# Side-chain replacements in a nanobody against rubredoxin

The target was rubredoxin from *Dubosiella newyorkensis*.

Target sequence: MEAFDTAVQLEPKTDVWVCTVCGWMYDPKLGLPAKGIEPGTSFEDLPYDFVCPLCHAPKSDFVMKVEVNPDDGGESITNA

Starting nanobody, numbered sequentially along the chain: QVQLQESGGGLVQAGGSLRLSCAASGRISSNWRMGWFRQAPGKEREFVAAVYSTRPEPYNADSVKGRFTISRDNAKNTVSLQMNSLKPEDTAVYYCAAVDLYYYYSGAYQYWGQGTQVTVSS

Structure prediction before any mutation:
Amino acid sequence: MEAFDTAVQLEPKTDVWVCTVCGWMYDPKLGLPAKGIEPGTSFEDLPYDFVCPLCHAPKSDFVMKVEVNPDDGGESITNA
Amino acid sequence: QVQLQESGGGLVQAGGSLRLSCAASGRISSNWRMGWFRQAPGKEREFVAAVYSTRPEPYNADSVKGRFTISRDNAKNTVSLQMNSLKPEDTAVYYCAAVDLYYYYSGAYQYWGQGTQVTVSS
């Protein structure tokens, strides 16, 4: 009997996501309460039909905002 | 390197129309997104409209939906913005923006034009 093979090891995701079309940012810490999305909801857990509140772009047009490490060689991602 | 050239701005009375154009020159792939942003004096730059080269549906800010129509000409790597029913609050500098999605995995706009002034008088 295998007691632990089903565990999900993903950490709760708090990364900010940016609409690449218009630059609007989804911050999981804030959620989007006016649309019934509670604070603490990760971008990945948003409904499949979620759209940017400013331009109505779908989830597939968002990218995770990744901070550039202060060391050289890090990849840079712009806020747009 | 990509350069963006806006044209078509000017002075128009409220209720009037203008058509802006933006052409990308230089080496851009067939997979791009281009759009329009605007900035009024004393305000933050705001999104107006955008379109992908690879799909037909446009994206519009709610404030211009139904009045502005973005269109594209992929053969010329050009987007246009047809602006109808113009209001004084549409007065701003309009900037063309573009990203070459073949090379920029983040999708952020990498190229910006110098802007074209649109002034709507009451």
């Amino acid at each position: 009997m295998e007691a632990f093979d089903t565990a999900v090891q993903l950490e709760p995701k708090t990364d900010v996501w940016v609409c690449t079309v218009c630059g609007w940012m989804y911050d999981p810490k804030l959620g989007l309460p006016a649309k019934g999305i509670e604070p603490g909801t990760s971008f990945e857990d948003l409904p499949y039909d979620f759209v940017c509140p400013l331009c109505h772009a779908p989830k597939s047009d968002f990218v995770m905002k990744v901070e550039v490490n202060p060391d050289d060689g890090g990849e840079s991602i712009t806020n747009a | 390197q990509v350069q963006l050239q806006e044209s078509g701005g000017g002075l128009v009375q409220a209720g009037g129309s203008l058509r802006l154009s933006c052409a990308a020159s230089g080496r851009i792939s067939s997979n791009w997104r281009m759009g329009w942003f605007r900035q009024a004096p004393g305000k933050e730059r705001e999104f107006v409209a955008a379109v992908y080269s690879t799909r037909p549906e446009p994206y519009n800010a709610d404030s211009v939906k139904g009045r502005f129509t973005i269109s594209r000409d992929n053969a010329k790597n050009t987007v246009s913005l047809q602006m109808n029913s113009l209001k004084p609050e549409d007065t701003a500098v309009y900037y063309c923006a573009a990203v070459d999605l073949y090379y920029y995995y983040s999708g952020a706009y990498q190229y910006w034009g110098q802007g074209t002034q649109v002034t709507v008088s009451s």

All structures and changes in binding were computed by a predictive model, not measured.

## Candidate 1: p.Tyr59Phe

Tyr59, in the binder's CDR2, lay against target Val21, Ala57 and Pro58 and hydrogen-bonded to Asp61. With phenylalanine there, predicted affinity rose, and this became the working design.

Phe59 kept the Val21 and Ala57 contacts, while binder framework residue Phe37 gained one with target Cys22. This largely nonpolar patch may suit a ring without a hydroxyl.

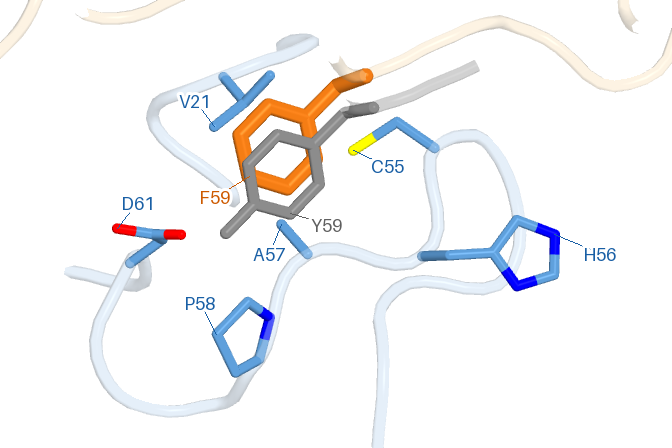
The p.Tyr59Phe site, with the old side chain gray, the new one orange, and target residues including Val21, Ala57 and Asp61 blue. Only one of the repeated predictions is pictured each time, with dashes for its possible hydrogen bonds; the text follows the consensus of the predictions, so the two can differ.

## Candidate 2: p.Tyr52Phe

Binder Tyr52 in CDR2 touched target Val21 and Asp61, forming a hydrogen bond with the latter. Removing its hydroxyl weakened the modelled interaction, so tyrosine stayed.

Phe52 reached only Val21. One possible cost was leaving a large ring beside the target's carboxylate with no polar group to engage it.

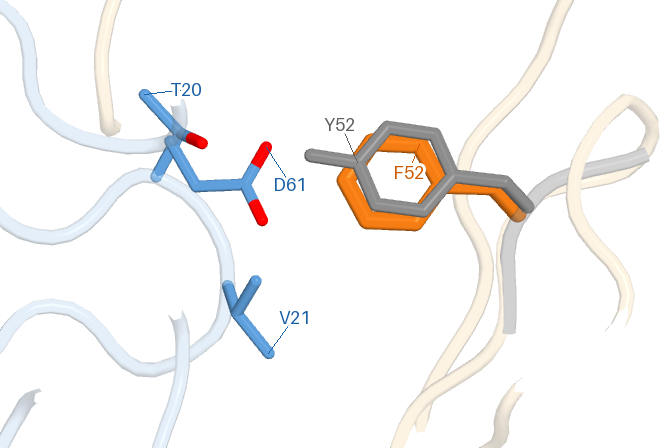
Replacement p.Tyr52Phe beside target Thr20, Val21 and Asp61.

## Candidate 3: p.Arg55Lys

Arg55 in the binder's CDR2 formed a salt bridge with target Asp61. Predicted binding was weaker with lysine, and the candidate was dropped.

Lys55 only grazed Asp61. Positive charge alone was apparently insufficient: arginine reaches farther, and its flat guanidinium group pairs well with a carboxylate.

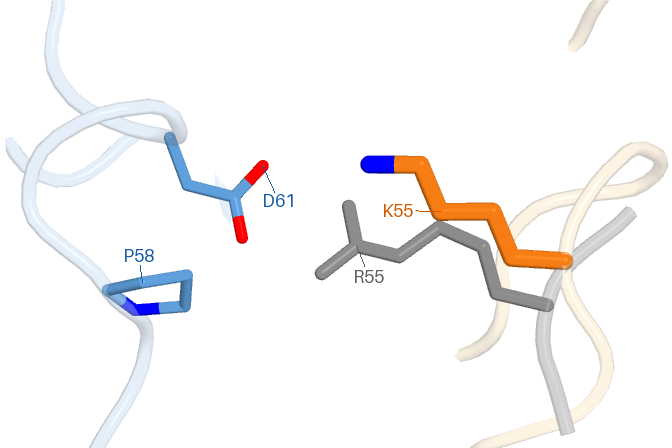
Replacement p.Arg55Lys near target Pro58 and Asp61.

## Candidate 4: p.Ala50Val + p.Ala108Met

Binder Ala50 in CDR2 brushed target Val21, while Ala108 in CDR3 lightly touched target Ser76, Ile77 and Thr78. Enlarging both made the nanobody far less likely to bind, by the model, and neither replacement was kept.

The binder could not be placed reliably. Branched valine may have crowded Val21, but methionine could also have been responsible.

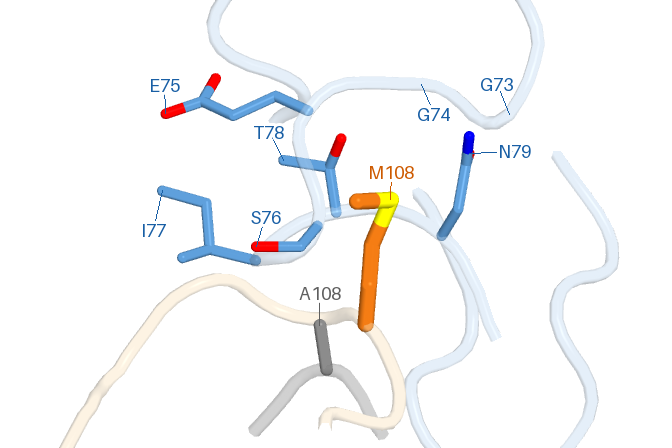
Replacement p.Ala108Met, overlaid on the earlier pose beside target Gly73 through Asn79.

## Candidate 5: p.Ala50Gly + p.Phe59Arg

In the binder's CDR2, Ala50 made marginal contact with target Val21, and Phe59 rested on Val21 and Ala57. Predicted affinity fell steeply with this pair, leaving the working design unchanged.

No dependable binding arrangement emerged. Arginine would bring charge to a nonpolar patch, and glycine could loosen the backbone, but these effects were not separated.

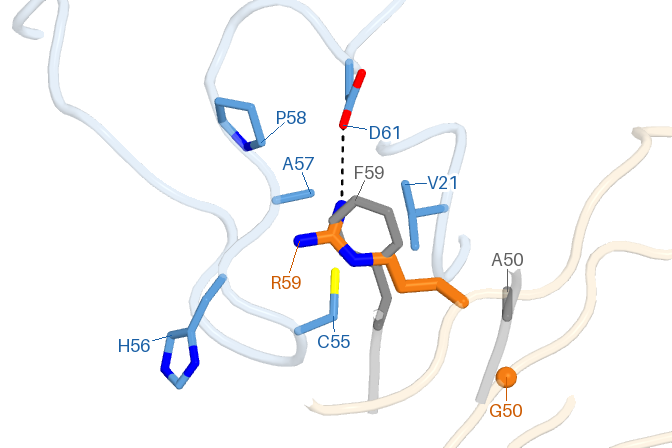
Replacements p.Ala50Gly + p.Phe59Arg with target residues including Val21, Ala57 and Asp61.

## Candidate 6: p.Arg33Phe + p.Ala108Gln

Binder Arg33 in CDR1 lay along target Thr20 and Val21, hydrogen-bonding to the backbone and side chain of Thr20. Binder Ala108 skimmed target Ser76 through Thr78. The modelled interaction became much weaker, and both replacements were discarded.

The model found no convincing placement. Phenylalanine cannot supply arginine's hydrogen bonds, a plausible cause, although glutamine may have contributed.

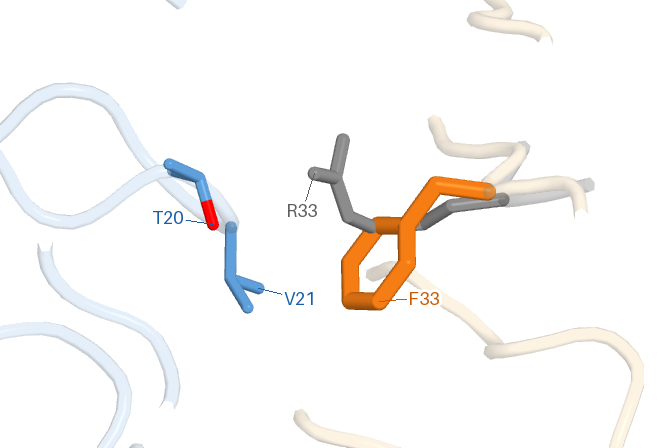
Replacement p.Arg33Phe, superimposed on the earlier pose near target Thr20 and Val21.

## Candidate 7: p.Pro58Thr + p.Ser106Arg

The binder's Pro58 in CDR2 had no consistent target contact, and its Ser106 in CDR3 just reached target Thr20, Val63 and Ile77. Together, the replacements strengthened predicted binding, and both entered the working design.

Arg106 lay against target Val63 and hydrogen-bonded to the backbone of target Phe62, whereas Thr58 found no regular partner. Arginine's reach offered the likelier explanation, though an effect of threonine on the loop remained possible.

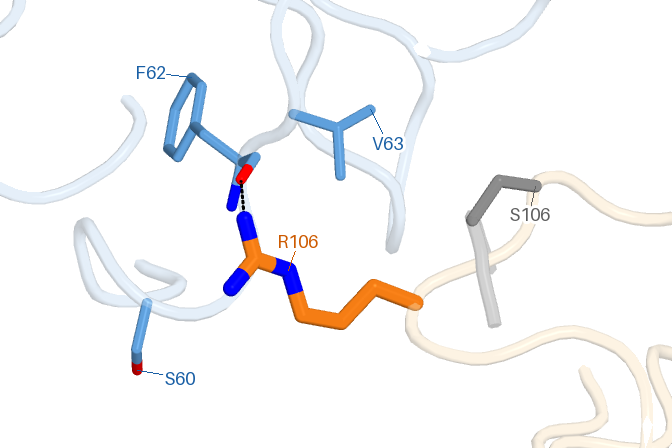
Replacement p.Ser106Arg near target Ser60, Phe62 and Val63, with the old binder overlaid on the new pose.

## Candidate 8: p.Tyr102Asp

Tyr102 in the binder's CDR3 made no lasting contact with the target. Aspartate left predicted affinity essentially unchanged and was not adopted.

Asp102 was similarly unengaged, which probably explained why so large a change in chemistry mattered so little.

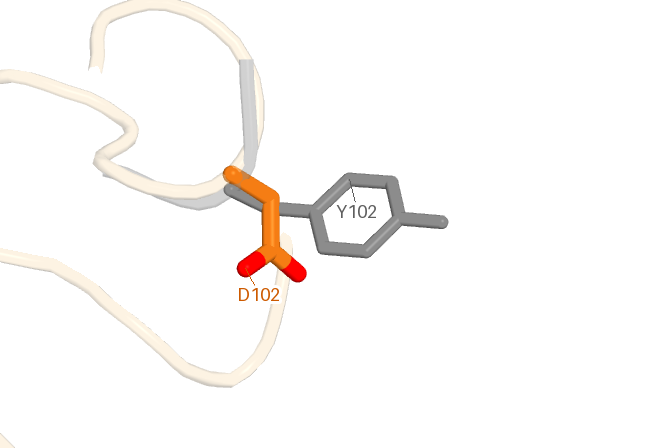
Replacement p.Tyr102Asp, with the old binder overlaid on the new pose and no target residue close enough to draw.

## Candidate 9: p.Tyr52Ser

Binder Tyr52 still touched target Val21 and hydrogen-bonded to Asp61. With serine, the nanobody was less likely to bind, by the model, so the working design stood.

Ser52 held no stable contact, and the binder shifted on the target. Serine has a hydroxyl but was probably too small to fill the space tyrosine had occupied.

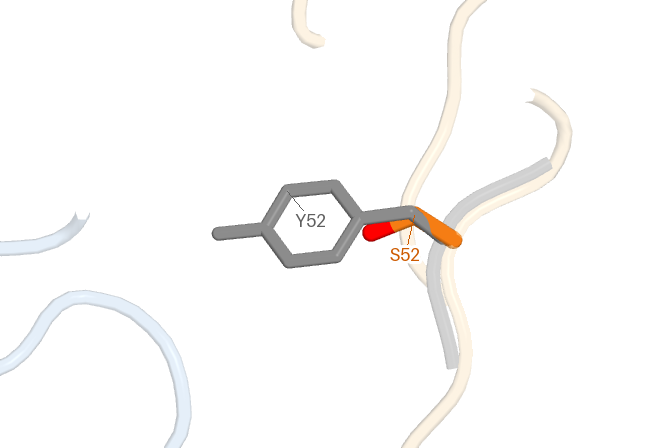
Replacement p.Tyr52Ser, with the old binder superimposed on the new pose and no target residue within drawing range.

## Candidate 10: p.Arg33Lys + p.Tyr109Thr

Binder Arg33 hydrogen-bonded to target Thr20, and Tyr109 in CDR3 to the backbone of target Val21; both also leaned on Val21. Replacing them caused a large drop in predicted affinity, and the pair was rejected.

The complex was too uncertain to reveal new contacts. Shorter side chains may have lost their hold on Thr20 and Val21, with each replacement's share unknown.

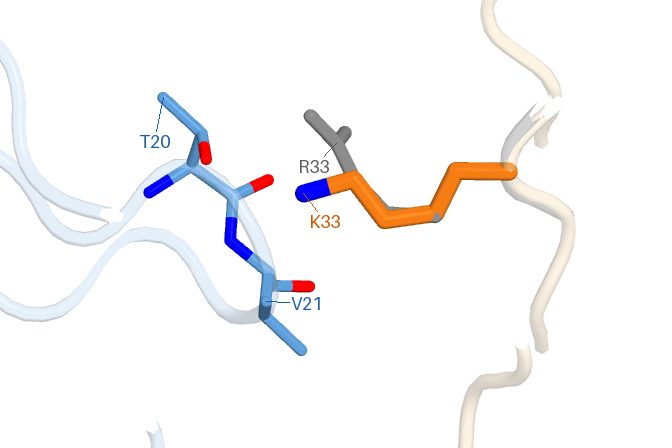
Replacement p.Arg33Lys, overlaid on the earlier pose beside target Thr20 and Val21.

## Candidate 11: p.Tyr52Ile

Isoleucine replaced binder Tyr52, the ring contacting target Val21 and Asp61. The modelled interaction stayed about as strong, and the working design retained tyrosine.

Ile52 had no persistent target contact, and binder Arg33 lost its hydrogen bond to the side chain of target Thr20. The contacts did not explain this tolerance, but the result suggested that tyrosine's bond to Asp61 was not indispensable.

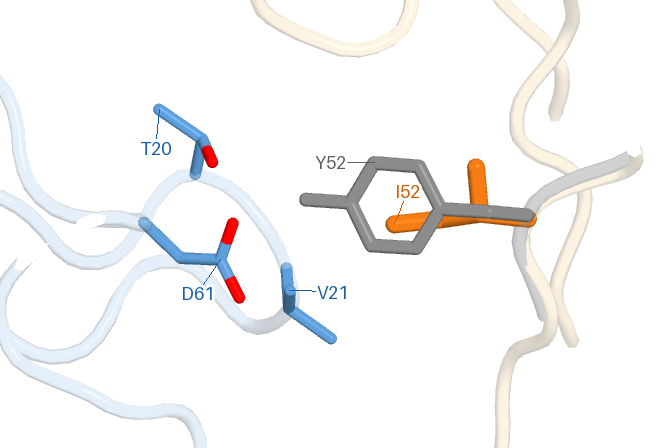
Replacement p.Tyr52Ile alongside target Thr20, Val21 and Asp61.

## Candidate 12: p.Gly107Pro + p.Tyr109Lys

In the binder's CDR3, Gly107 grazed target Thr20, while Tyr109 touched target Val21 and hydrogen-bonded to its backbone. Predicted binding was far weaker after the replacements, so neither was carried forward.

The binder's position was unresolved. Proline could have distorted the loop, or lysine could have been a poor substitute for a ring beside nonpolar Val21.

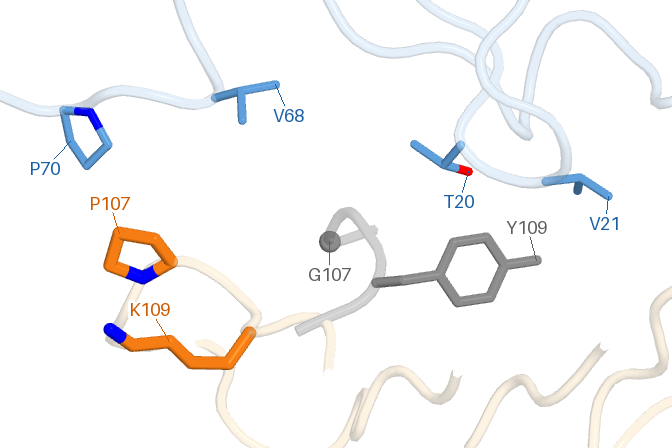
Replacements p.Gly107Pro + p.Tyr109Lys, overlaid on the earlier pose with target Thr20, Val21, Val68 and Pro70.

## Candidate 13: p.Phe59Trp

Binder Phe59 sat against target Val21 and Ala57. Tryptophan sharply lowered predicted affinity, and phenylalanine remained.

Trp59 kept those contacts and added target His56 and Pro58. However, binder Arg33 lost its hydrogen bond to the target's Thr20 side chain, and binder Tyr52 no longer packed against target Asp61. The larger ring probably gained its contacts by disturbing those of its neighbors.

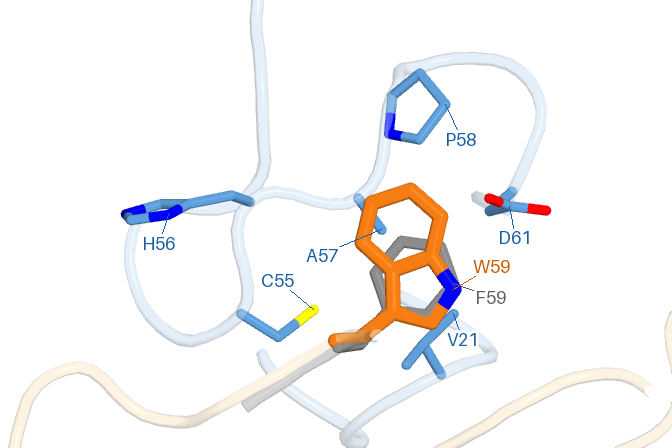
Replacement p.Phe59Trp among target residues including Val21, His56, Ala57 and Pro58.

## Candidate 14: p.Tyr104Asn + p.Ala108Leu

Neither Tyr104 nor Ala108 in the working design's CDR3 consistently touched the target. The modelled interaction grew stronger with this pair, which was carried forward.

Asn104 remained unengaged, but Leu108 nestled against target Thr20, Val63, Glu75 and Ile77. Binder Arg106 switched its hydrogen bond from the backbone of target Phe62 to that of Met64 and gained a salt bridge with Glu75. Leucine plausibly filled a partly hydrophobic gap, though it was not tested alone.

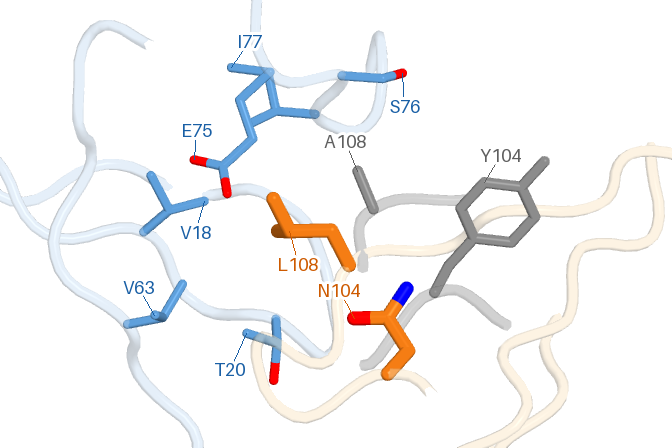
Replacements p.Tyr104Asn + p.Ala108Leu with target residues including Thr20, Val63, Glu75 and Ile77.

## Candidate 15: p.Phe59Val + p.Gly107His

Binder Phe59 covered target Val21 and Ala57, while binder Gly107 brushed target Thr20. By the model, this candidate was much less likely to bind, and it was set aside.

Val59 touched target Cys55 instead, and His107 met Thr20 and hydrogen-bonded to target Asp61. Binder Arg33 gained a salt bridge to Asp61, and binder Leu108 reached target Val68. Yet binder Arg33, Phe37 and Phe47 lost their packing against target Thr20, Cys22 and Cys55, respectively. The new polar bonds apparently could not compensate.

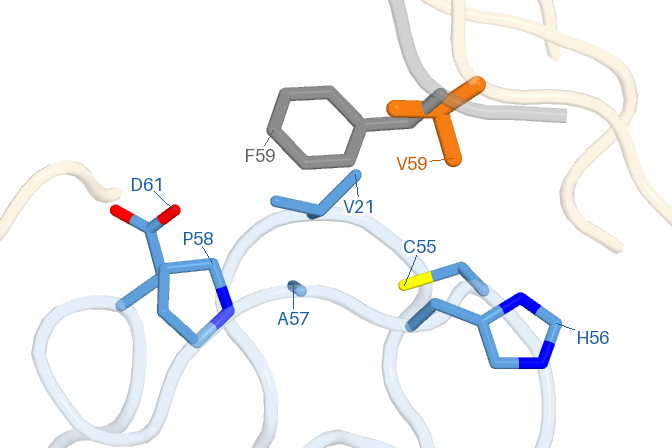
Replacement p.Phe59Val near target residues including Val21, Cys55 and Ala57.

## Candidate 16: p.Phe59Tyr + p.Leu108Val

Binder Phe59 contacted target Val21 and Ala57, and binder Leu108 sat among target Thr20, Val63, Glu75 and Ile77. Restoring tyrosine while shortening leucine greatly reduced predicted affinity, so the working design was retained.

Tyr59 touched target Val21, Cys55, His56 and Ala57, but Val108 met only target Val68. Binder Arg106 lost its bonds to target Met64 and Glu75. Tyrosine had already fared worse than phenylalanine, and valine probably added a poorer CDR3 fit.

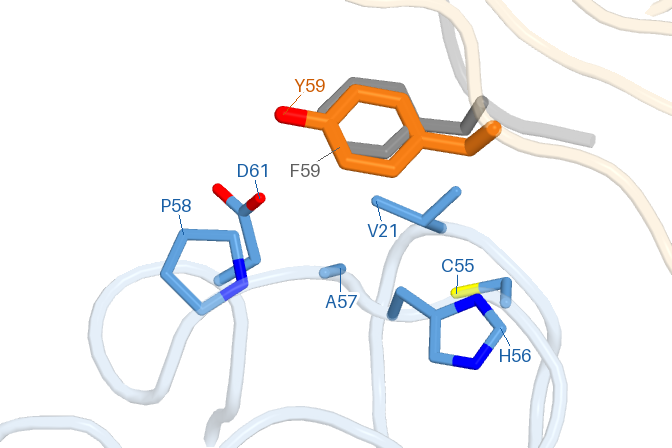
Replacement p.Phe59Tyr beside target residues including Val21, Cys55, His56 and Ala57.

## Candidate 17: p.Gly107His + p.Leu108Asn

Binder Gly107 lightly touched target Thr20, and neighboring Leu108 occupied the patch around target Val63 and Ile77. Predicted binding weakened, and neither replacement was kept.

His107 rested on Thr20, while Asn108 scarcely reached target Glu75. Binder Phe59 gained contact with target His56, but binder Arg106 lost target Val63 and Met64, and binder Phe37 lost target Cys22. Polar asparagine likely suited the patch poorly, though histidine may also have strained the loop.

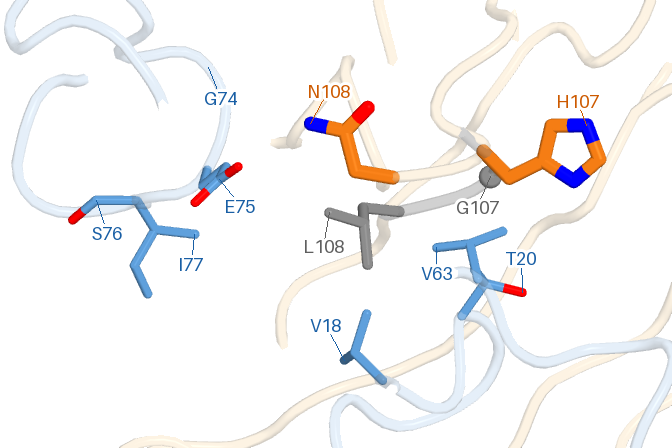
Replacements p.Gly107His + p.Leu108Asn with target residues including Thr20, Val63, Glu75 and Ile77.

## Candidate 18: p.Tyr52His + p.Arg55Tyr

Binder Tyr52 and Arg55 engaged target Asp61 through a hydrogen bond and a salt bridge, with Tyr52 also touching target Val21. Exchanging both weakened the modelled interaction, and the candidate was dropped.

Neither new side chain held a regular contact, and binder Arg106 and Leu108 both lost target Glu75. Removing both partners of Asp61 may have unsettled the wider interface.

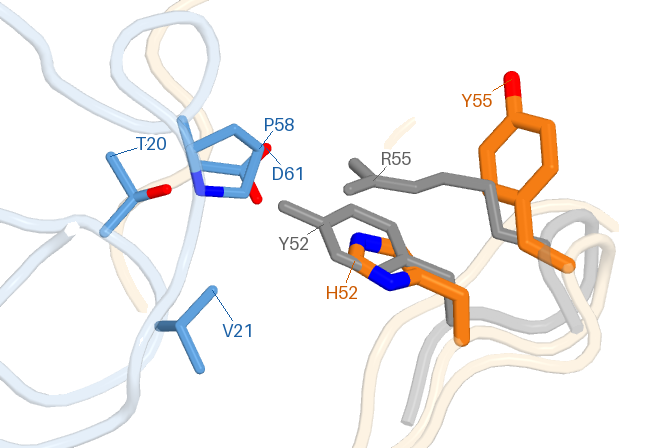
Replacements p.Tyr52His + p.Arg55Tyr near target Thr20, Val21, Pro58 and Asp61.

## The resulting design: p.Pro58Thr + p.Tyr59Phe + p.Tyr104Asn + p.Ser106Arg + p.Ala108Leu

Candidate 14, which included the replacements from candidates 1 and 7, was the best overall. Its predicted binding was far stronger than the starting nanobody's, and its interface was modelled with confidence.

Final sequence: QVQLQESGGGLVQAGGSLRLSCAASGRISSNWRMGWFRQAPGKEREFVAAVYSTRPETFNADSVKGRFTISRDNAKNTVSLQMNSLKPEDTAVYYCAAVDLYYNYRGLYQYWGQGTQVTVSS

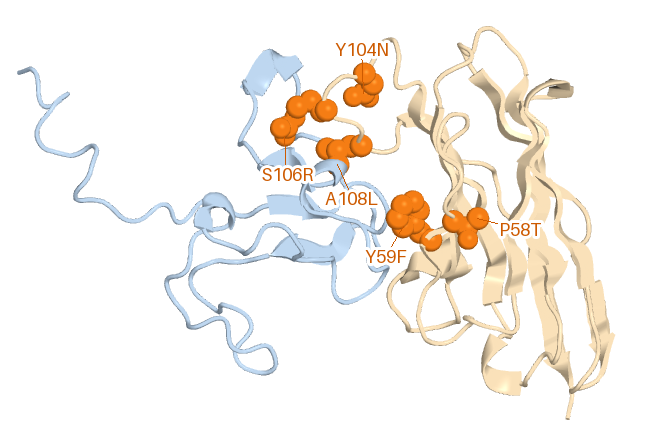
The whole final complex, with the target pale blue, the binder pale orange, and side chains that differ from the start as orange spheres.

## What this target wanted from a binder

The predictions favored aromatic packing around target Val21, supported by hydrogen bonds from binder Arg33 to target Thr20 and from binder Tyr109 to the Val21 backbone. Phenylalanine fitted best at binder position 59, while framework Phe37 and Phe47 covered target Cys22. Framework Arg45 and Trp112 met the end of the target chain, but no framework position was varied.

Near target Asp61, the model preferred arginine to lysine at binder position 55. Position 52 accepted tyrosine or isoleucine. In CDR3, the favored combination included a long, positive Arg106 reaching target Met64 and Glu75, and a hydrophobic Leu108 against target Val63 and Ile77, though each arrived with a second replacement.

The predictions argued against tryptophan at binder position 59 and phenylalanine or serine at 52. Paired replacements gave less specific warnings against altering binder Arg33, Ala50, Gly107 or Tyr109, or making Leu108 smaller or polar. Added contacts were generally not favored when they came at the expense of established packing.